# Side-chain replacements in a minibinder against a cyclin-dependent kinases regulatory subunit

The target was the cyclin-dependent kinases regulatory subunit from Ascomycota.

Target sequence: MATTAKNTAALVSSPPSRKNARSVRSLTDAERARLEEFAELIHYSPRYSDDSHEYRHVMLPKQMLKVIPKEYFDGDTGTLKILYEEEWRGLGITQSLGWEHYETHVPEPWILLFRRSK

Starting binder sequence: QLIALIGLDAAEQREVLGMTSEEGVEFLRRNFPGVRAFNDRPYVMFVFFLVKYLLRSSPAPGRHFKFTLDEDGLISVREISEEEYERLAREQ

A model of the two together, with the target as the first chain:
Amino acid sequence: MATTAKNTAALVSSPPSRKNARSVRSLTDAERARLEEFAELIHYSPRYSDDSHEYRHVMLPKQMLKVIPKEYFDGDTGTLKILYEEEWRGLGITQSLGWEHYETHVPEPWILLFRRSK
Amino acid sequence: QLIALIGLDAAEQREVLGMTSEEGVEFLRRNFPGVRAFNDRPYVMFVFFLVKYLLRSSPAPGRHFKFTLDEDGLISVREISEEEYERLAREQ
């Protein structure tokens, strides 16, 4: 009985595109533990919409930015990169399926903009 | 139900794109009576983010937006013509 489970390497890059997405950067256990204390402080807006999408923004506590891995930031603008679902869920953001982080708000990097098709 | 009418000239569009949410809320309250009367700052912030996002798609000499509240209390937006904007503004 060795029950050596070979983990599925489902750390998949995003679909091919002109912008070629970076690989998912998974959190370590230590990083996850430090982030967990902020989860209850995350603020979620109600939804708002246009004809084709629903929108929401999520505001992280500013102190949380100090513990987010620097690989999640754009070094030129200081805002978060567009994060993959695994990544923003790993920060403690809890929301239903279908939401995507679609835009950065450079003046206030702790605000993440989400949308979902209707 | 109609909650705000927002019309922006080209210069105002460029200014909005560079604003923080606090600056955007103040700009909207200062410049648009329906927004000034709308005493829920988080909702004004939603209006600001919708305007800012939509402005990135198509610069124009003037852009006009109608904001409504649906049956569930959620804000939605539609871009409207200058003629419709002026007509609705007169009805308020």
């Amino acid at each position: 009985m060795a029950t050596t489970a070979k983990n599925t390497a489902a750390l998949v890059s995003s679909p091919p595109s002109r912008k070629n997405a970076r690989s998912v950067r998974s959190l370590t256990d230590a990083e996850r533990a430090r982030l967990e204390e902020f989860a209850e402080l995350i603020h979620y807006s109600p939804r708002y919409s246009d004809d084709s999408h629903e929108y929401r923004h999520v505001m992280l506590p500013k102190q949380m930015l100090k513990v987010i891995p620097k690989e999640y930031f754009d070094g030129d603008t200081g805002t978060l990169k567009i994060l993959y679902e695994e990544e923003w869920r790993g920060l403690g953001i809890t929301q239903s399926l279908g939401w995507e982080h679609y835009e950065t708000h450079v003046p206030e990097p702790w605000i993440l903009l989400f949308r979902r098709s209707k | 139900q109609l909650i705000a009418l927002i019309g922006l000239d080209a210069a105002e569009q460029r200014e909005v794109l560079g604003m923080t949410s606090e600056e955007g809320v103040e700009f909207l309250r200062r410049n648009f009576p329906g927004v000034r009367a709308f005493n829920d700052r988080p909702y004004v912030m939603f209006v600001f983010f919708l305007v800012k996002y939509l402005l990135r798609s198509s610069p124009a000499p003037g852009r006009h937006f109608k904001f409504t509240l649906d049956e569930d209390g959620l804000i939605s937006v539609r871009e409207i013509s200058e003629e419709e904007y002026e007509r609705l503004a007169r009805e308020q």

All structures and effects described here were predicted rather than measured, and real binding may differ.

## Step 1

The starting binder received p.Phe46Gln in helix 4 and p.Leu74Gly in strand 3, and predicted affinity increased greatly. Phe46 had rested against target Ser45, Pro46, Tyr48 and His57, whereas glutamine kept only Tyr48. Glycine largely gave up the leucine's contact with target Arg47. Elsewhere, binder Tyr53 reached target His105, and binder Ser76 gained a hydrogen bond to target Ser49. Shedding bulk may have let helix and strand settle better, though neither replacement could be credited alone. This variant became the current lead.

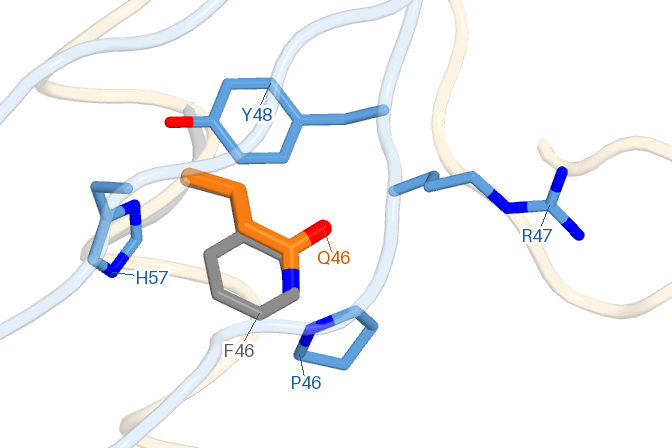
The p.Phe46Gln site, with the old binder laid onto the new pose: old side chain gray, new one orange, and target Pro46, Arg47, Tyr48 and His57 blue. The close-ups each come from a single predicted structure, whose polar contacts are dashed; the text goes by what most predictions agree on, which may be fewer bonds.

## Step 2

Combining p.Met19Leu in a loop with p.Phe49Asp and p.Leu50Val in helix 4 had a strongly negative predicted effect. Binder Met19 had been peripheral, but Phe49 had nestled among target His57, His105, Ile111 and Leu113, and Leu50 against target Tyr48 and Tyr55. The variant could not be placed reliably. Burying a carboxylate in that largely nonpolar patch was a plausible cause.

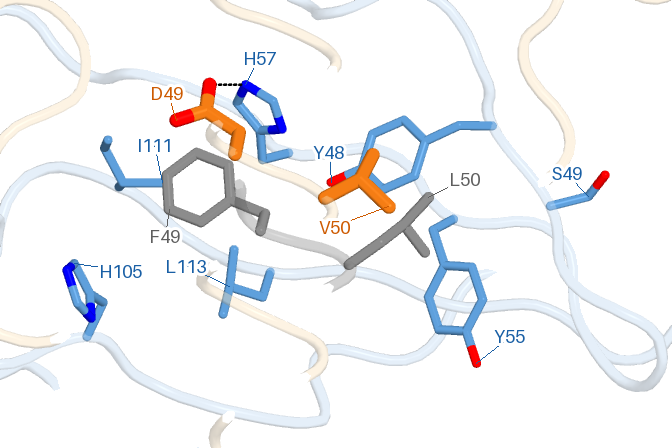
Replacements p.Phe49Asp and p.Leu50Val beside target Tyr48, Tyr55, His57, His105, Ile111 and Leu113.

## Step 3

With p.Pro42Asn and p.Tyr53Ala, both in helix 4, the design was more likely to bind, by the model. Position 42 made no lasting contact either way. Tyr53 had leaned on target Glu103, His105 and Leu113 and hydrogen-bonded to His105 and the Thr104 backbone; alanine met target Tyr55 instead.

Binder Lys52 lost its packing against target His105, but binder Phe49, Leu50 and Leu54 picked up target Tyr48, Ser49 and Asp50, respectively. The smaller side chain may have let the helix lean toward that target loop. Both replacements were carried forward.

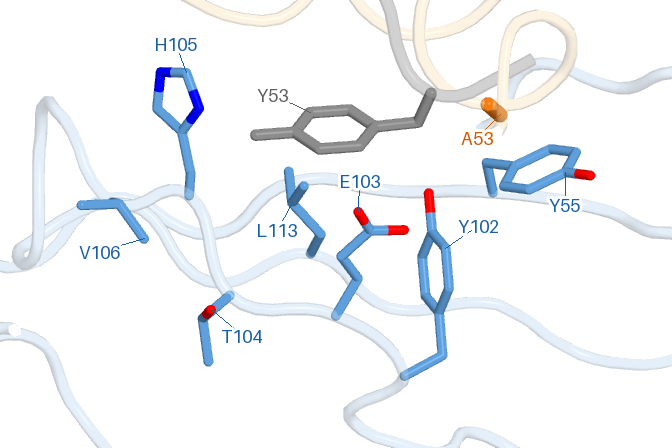
The p.Tyr53Ala site with target Tyr55, Tyr102, Glu103, Thr104, His105 and Leu113.

## Step 4

After p.Met19Lys and p.Gln46Arg, predicted affinity decreased sharply. Lysine, like methionine, only grazed target His105 and Pro107. Arginine kept the glutamine's contact with target Tyr48 and added Pro46, so the contacts did not explain the loss. A positive charge near target Arg47 may have been unfavorable.

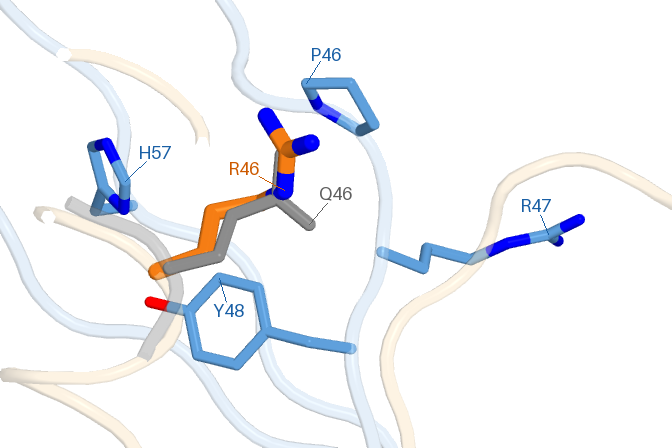
Replacement p.Gln46Arg near target Pro46, Arg47, Tyr48 and His57.

## Step 5

The predicted effect of p.Ser57Ala in helix 4 and p.Gly74Glu in strand 3 was neutral. Position 57 stayed off the interface. Glu74 formed a salt bridge with target Arg47, which glycine had scarcely reached, while binder Ser76 lost its hydrogen bond to target Ser49. These changes may have offset each other, and the current lead was retained.

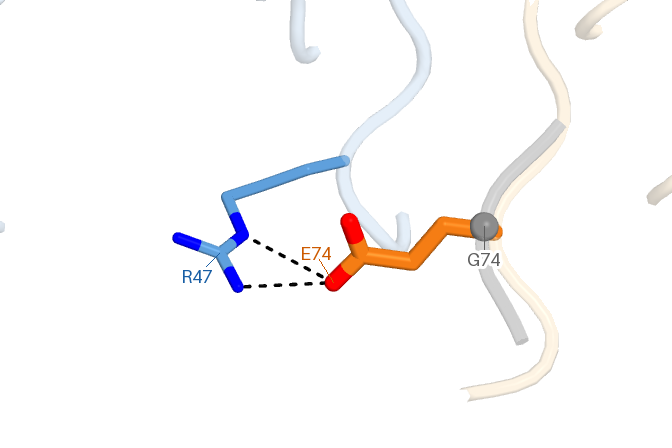
Replacement p.Gly74Glu alongside target Arg47.

## Step 6

The swap of p.Phe49Leu and p.Leu50Phe made binding far less likely, by the model. No dependable bound arrangement emerged. Although overall composition was preserved, leucine may have underfilled the ring's site by target His57, His105 and Ile111, while phenylalanine may have crowded target Tyr48 and Tyr55. Hydrophobicity alone appeared insufficient here.

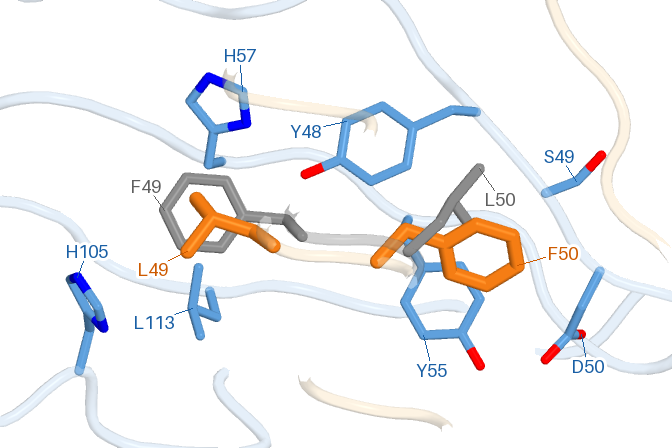
The p.Phe49Leu and p.Leu50Phe variant laid onto the earlier design's pose, with target Tyr48, Tyr55, His57, His105 and Leu113.

## Step 7

Together, p.Glu12Gln in helix 1, p.Arg29Glu in helix 2 and p.Ile75Val in strand 3 increased predicted affinity. Positions 12 and 29 had no persistent target partner before or after, and valine preserved the isoleucine's main-chain hydrogen bond with target Ser49. Both side chains are beta-branched and suit a strand.

Binder Lys52 regained its packing against target His105, and binder Ala53 reached target Tyr102. The contacts from binder Leu54 to target Asp50 and binder Ser76 to target Ser49 faded. The benefit seemed indirect and could not be assigned to one replacement. All three entered the current lead.

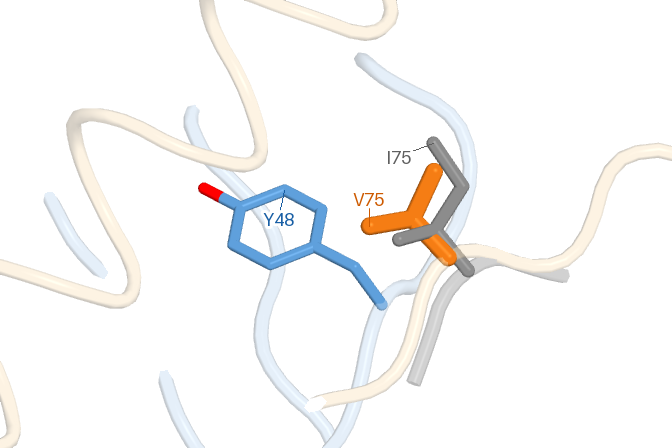
The p.Ile75Val site next to target Tyr48.

## Step 8

In helix 4, p.Phe49Met and p.Arg56Met had a negative predicted effect. Met49 held target Tyr48 and Leu113 but lost His57, His105 and Ile111, and binder Phe48 also left His105. Met56 still lay against target Glu103, without the arginine's salt bridge. Losing either the broad ring or the charge pair could have accounted for the decline.

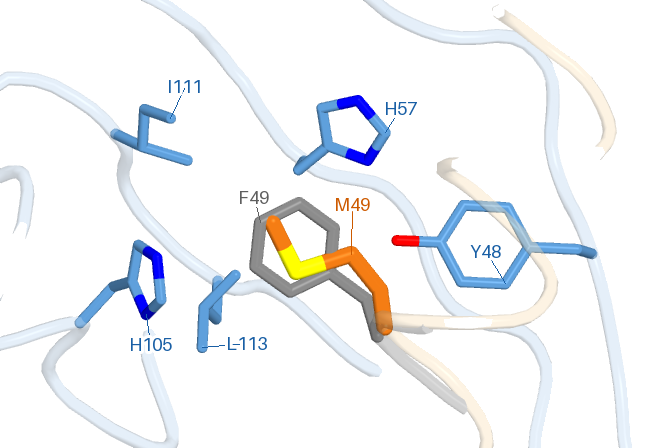
Replacement p.Phe49Met among target Tyr48, His57, His105, Ile111 and Leu113.

## Step 9

A variant carrying p.Gln46Val and p.Phe48His in helix 4 was much less likely to bind, by the model. Valine retained target Tyr48 and added Pro46, but His48 lacked the phenylalanine's contact with target His105. Binder Lys52 lost both its packing and its hydrogen bond to that same histidine.

Binder Thr20 shifted from target Glu108 to Pro107, while binder Tyr43 and Leu54 gained target Pro46 and Asp50, respectively. These additions apparently could not make up for a looser hold on His105.

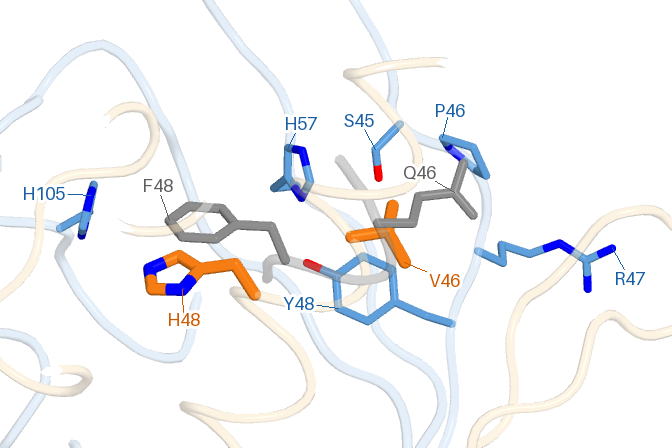
Replacements p.Gln46Val and p.Phe48His with target Pro46, Tyr48, His57 and His105.

## Step 10

Introducing p.Glu22Val in helix 2 and p.Val77Tyr in strand 3 decreased predicted affinity substantially. Position 22 remained at the fringe of target Glu108, and tyrosine kept the valine's backbone bond to target Ser49 and contact with Asp50. Binder Leu50 and Lys52, however, lost packing against target Ser49 and His105, respectively. The bulky ring may have displaced helix 4, though the local contacts offered no clear explanation.

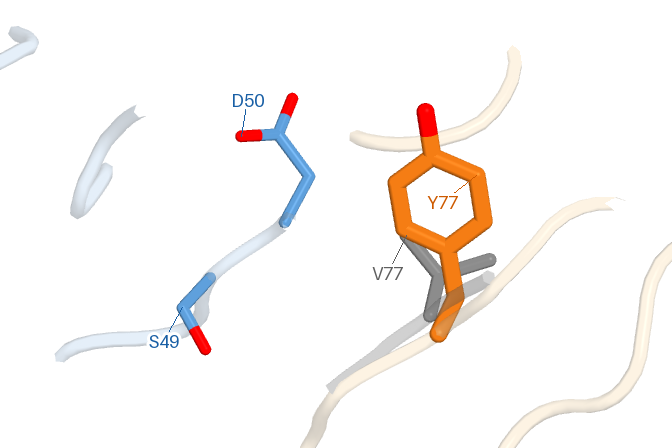
The p.Val77Tyr site beside target Ser49 and Asp50.

## Step 11

With p.Gly18Ala in helix 1 and p.Leu54Lys in helix 4, predicted affinity was essentially unchanged. Position 18 still only skimmed target Pro107. Lysine turned a marginal contact with target Asp50 into a salt bridge, but such pairs often barely repay the cost of shedding water. Neither replacement was kept.

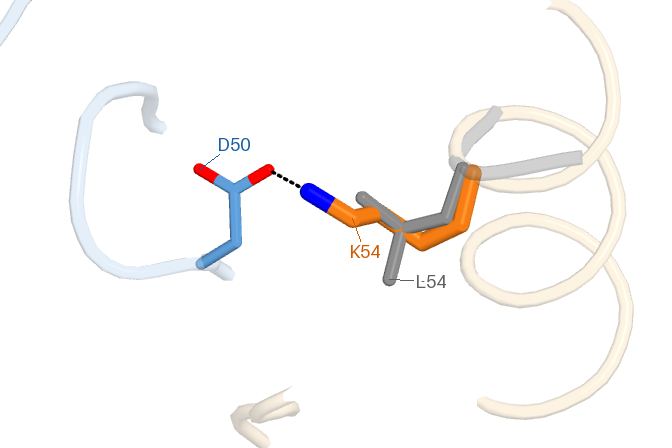
Replacement p.Leu54Lys with target Asp50.

## Step 12

Pairing p.Gly18Ala with p.His64Tyr in strand 2 had no appreciable predicted effect. Alanine came little closer to engaging target Pro107 than glycine had, and neither residue at binder position 64 held the target. The current lead stood.

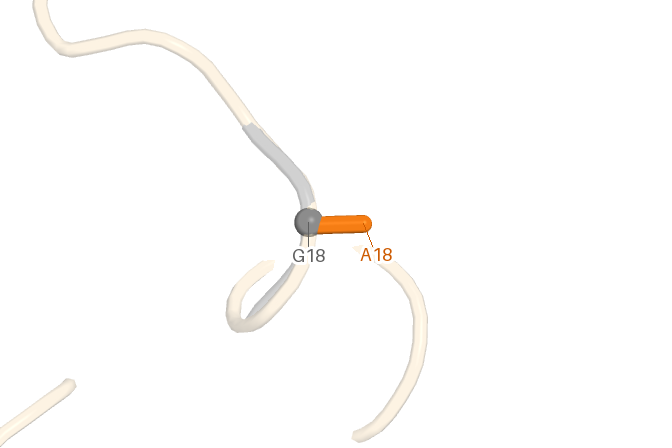
The p.Gly18Ala site, with no target residue near enough to draw.

## Step 13

The set of p.Leu54Gln, p.Ser57Ala and p.His64Tyr left the design about as likely to bind, by the model. Glutamine hydrogen-bonded to target Asp50, which leucine had only brushed, while binder Ala53 lost target Tyr102. Positions 57 and 64 remained uninvolved. A polar partner for Asp50 again brought no evident advantage, and the variant was set aside.

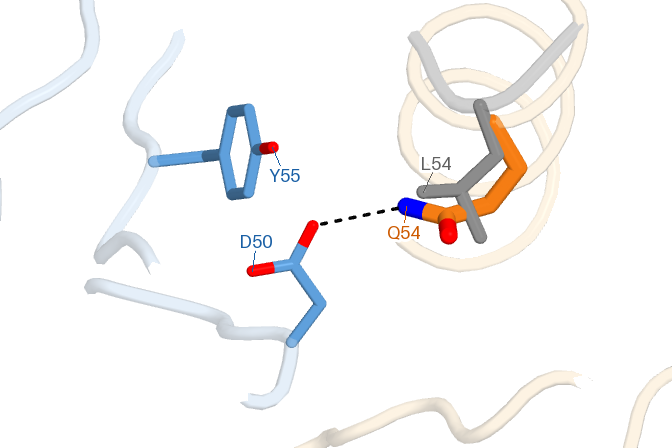
Replacement p.Leu54Gln near target Asp50 and Tyr55.

## Step 14

For p.Ser21Ala in helix 2 with p.Phe49Ile and p.Leu54Phe, the predicted effect was strongly negative. Alanine kept the backbone hydrogen bond to target Glu108 but lacked the hydroxyl for the side-chain bond. Ile49 retained only target His57 and Leu113, although Phe54 gained contact with target Asp50. Binder Phe48, Leu50 and Ala53 also lost target His105, Ser49 and Tyr55, respectively, suggesting that the helix sat less snugly without its central ring.

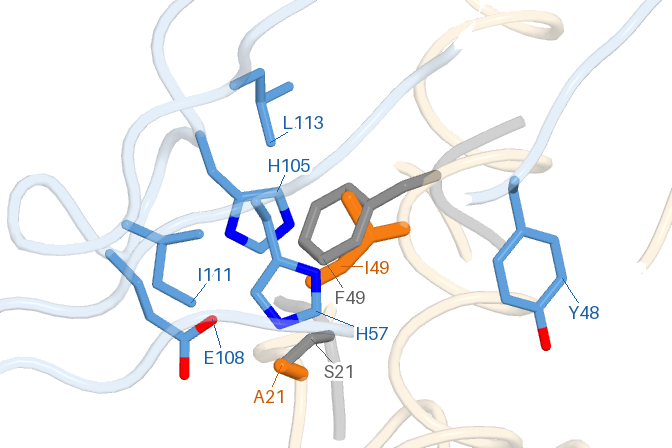
Replacements p.Phe49Ile and p.Ser21Ala with target Tyr48, His57, His105, Glu108, Ile111 and Leu113.

## Step 15

A variant with p.Leu50Arg, p.Ala53Arg and p.Val77Asn showed a large decrease in predicted affinity. Arg50 lost target Ser49 but added a salt bridge to Asp50 and a hydrogen bond to Tyr55. Arg53 left target Tyr55 and paired with Glu103, while approaching the like charge of target Arg115.

Asn77 kept its backbone bond but lost target Asp50, and binder Phe49 lost target Tyr48. Repulsion and the cost of fitting long charged chains against an aromatic surface probably outweighed the new polar bonds.

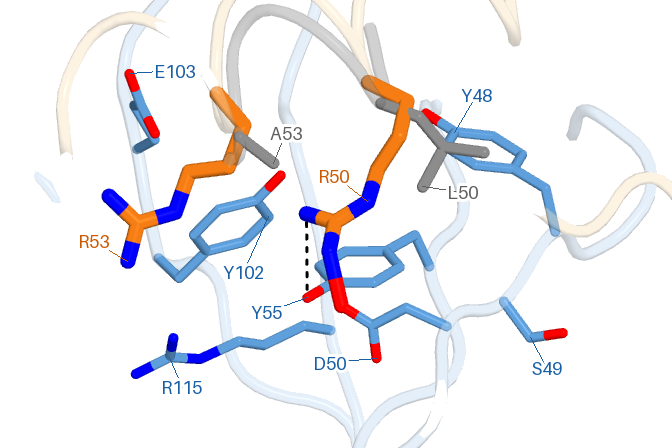
Replacements p.Leu50Arg and p.Ala53Arg among target Tyr48, Asp50, Tyr55, Tyr102, Glu103 and Arg115.

## Step 16

By the model, p.Leu50Ile, p.Lys52Ile and p.Val77Lys made binding much less likely. Ile50 kept target Tyr48 but lost Ser49 and Tyr55. Ile52 could not supply the lysine's hydrogen bond and hardly reached target His105, which gained a bond to the backbone of binder Met19. Lys77 preserved the valine's contacts. The helix 4 replacements thus seemed the likelier cause, especially as beta-branched residues are less favorable in helices.

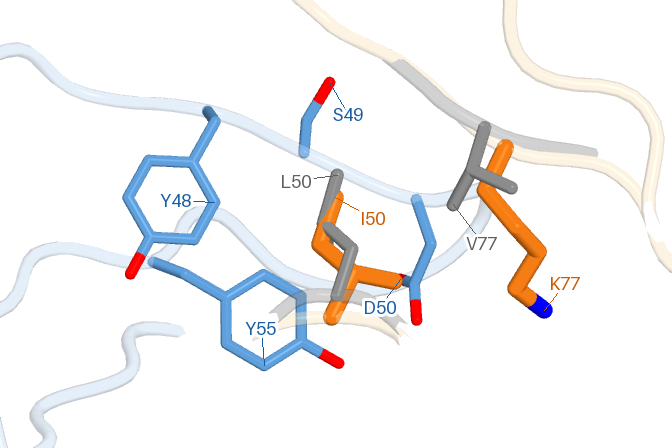
Replacements p.Leu50Ile and p.Val77Lys beside target Tyr48, Ser49, Asp50 and Tyr55.

## Step 17

When p.Gly18His accompanied p.Phe49Ile, predicted affinity decreased steeply. Position 18 remained marginal to target Pro107. Isoleucine held target Tyr48, His57 and Leu113 but missed His105 and Ile111, and binder Phe48 again lost His105. The resemblance to step 14 pointed toward the missing ring, although p.Phe49Ile was never tested alone.

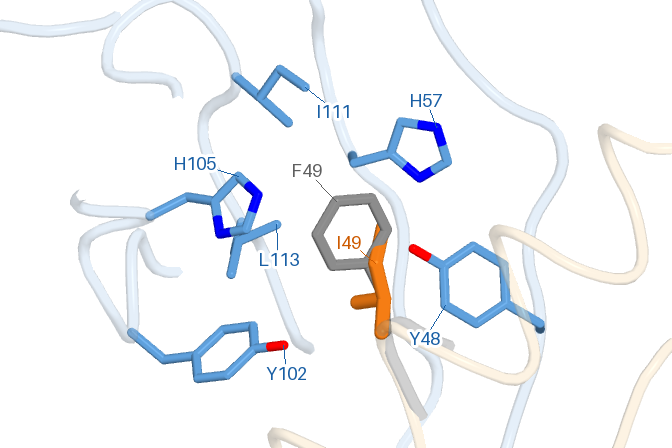
The p.Phe49Ile site with target Tyr48, His57, His105, Ile111 and Leu113.

## Step 18

The loop replacement p.Thr20Arg, with p.Leu54Phe and p.Val77Ala, had a roughly neutral predicted effect. Arginine kept the threonine's contact with target Glu108 and bonded to the Pro107 backbone, but came near positively charged target Lys62. Phe54 gained target Asp50 as Ala77 lost it. The backbone bond from position 77 to target Ser49 survived, though binder Leu50 slipped off that serine. Gains and losses may have balanced, and nothing was carried forward.

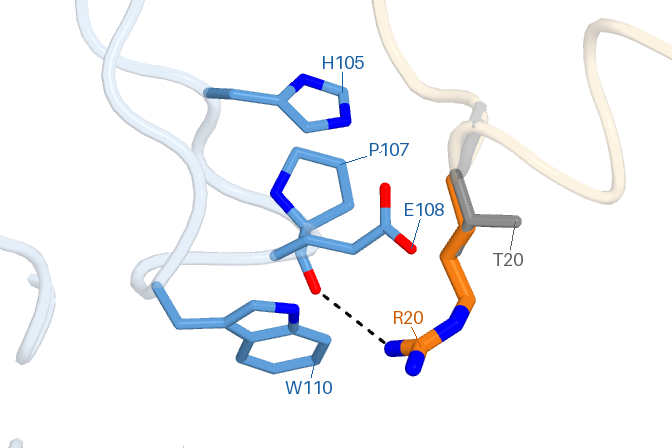
Replacement p.Thr20Arg near target His105, Pro107, Glu108 and Trp110.

## The final design and what the predictions favored

The best design came from step 7 and was far more likely to bind than the starting binder, by the model, with a confidently predicted interface. It carried p.Glu12Gln, p.Arg29Glu, p.Pro42Asn, p.Phe46Gln, p.Tyr53Ala, p.Leu74Gly and p.Ile75Val.

Final binder sequence: QLIALIGLDAAQQREVLGMTSEEGVEFLERNFPGVRAFNDRNYVMQVFFLVKALLRSSPAPGRHFKFTLDEDGGVSVREISEEEYERLAREQ

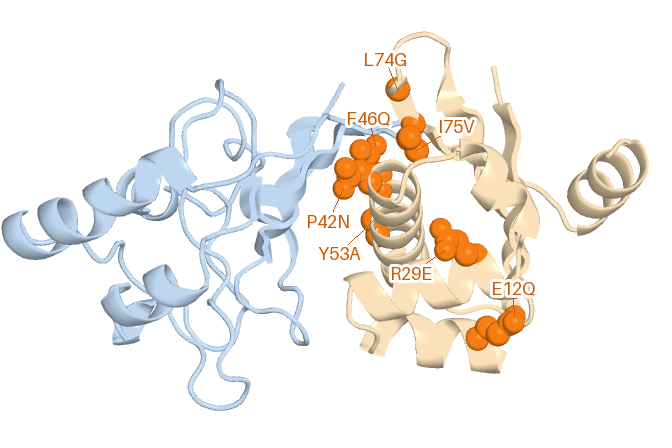
The whole final complex, with the target pale blue, the binder pale orange and side chains that differ from the start as orange spheres.

Because replacements came in groups, individual preferences remained inferences. The predictions favored an interface centered on binder helix 4, with aromatic Phe49 against target Tyr48, His57, His105, Ile111 and Leu113, and binder Leu50 against target Tyr48, Ser49 and Tyr55. Around this core, they favored glutamine at binder position 46, a small alanine at 53, Phe48 and Lys52 holding target His105, and Arg56 pairing with target Glu103.

At the edges, binder Ser21 offered backbone and hydroxyl hydrogen bonds to target Glu108, while strand-friendly binder Val75 and Val77 paired with the backbone of target Ser49. Binder position 54 tolerated varied side chains, but extra salt bridges to target Arg47 or Asp50 brought no net gain. The predictions argued against aliphatic or charged replacements at binder position 49, reshaping Leu50, arginine at 46, 50 or 53, a bulky ring at 77, and giving up the side chains at 48 and 52 that held target His105.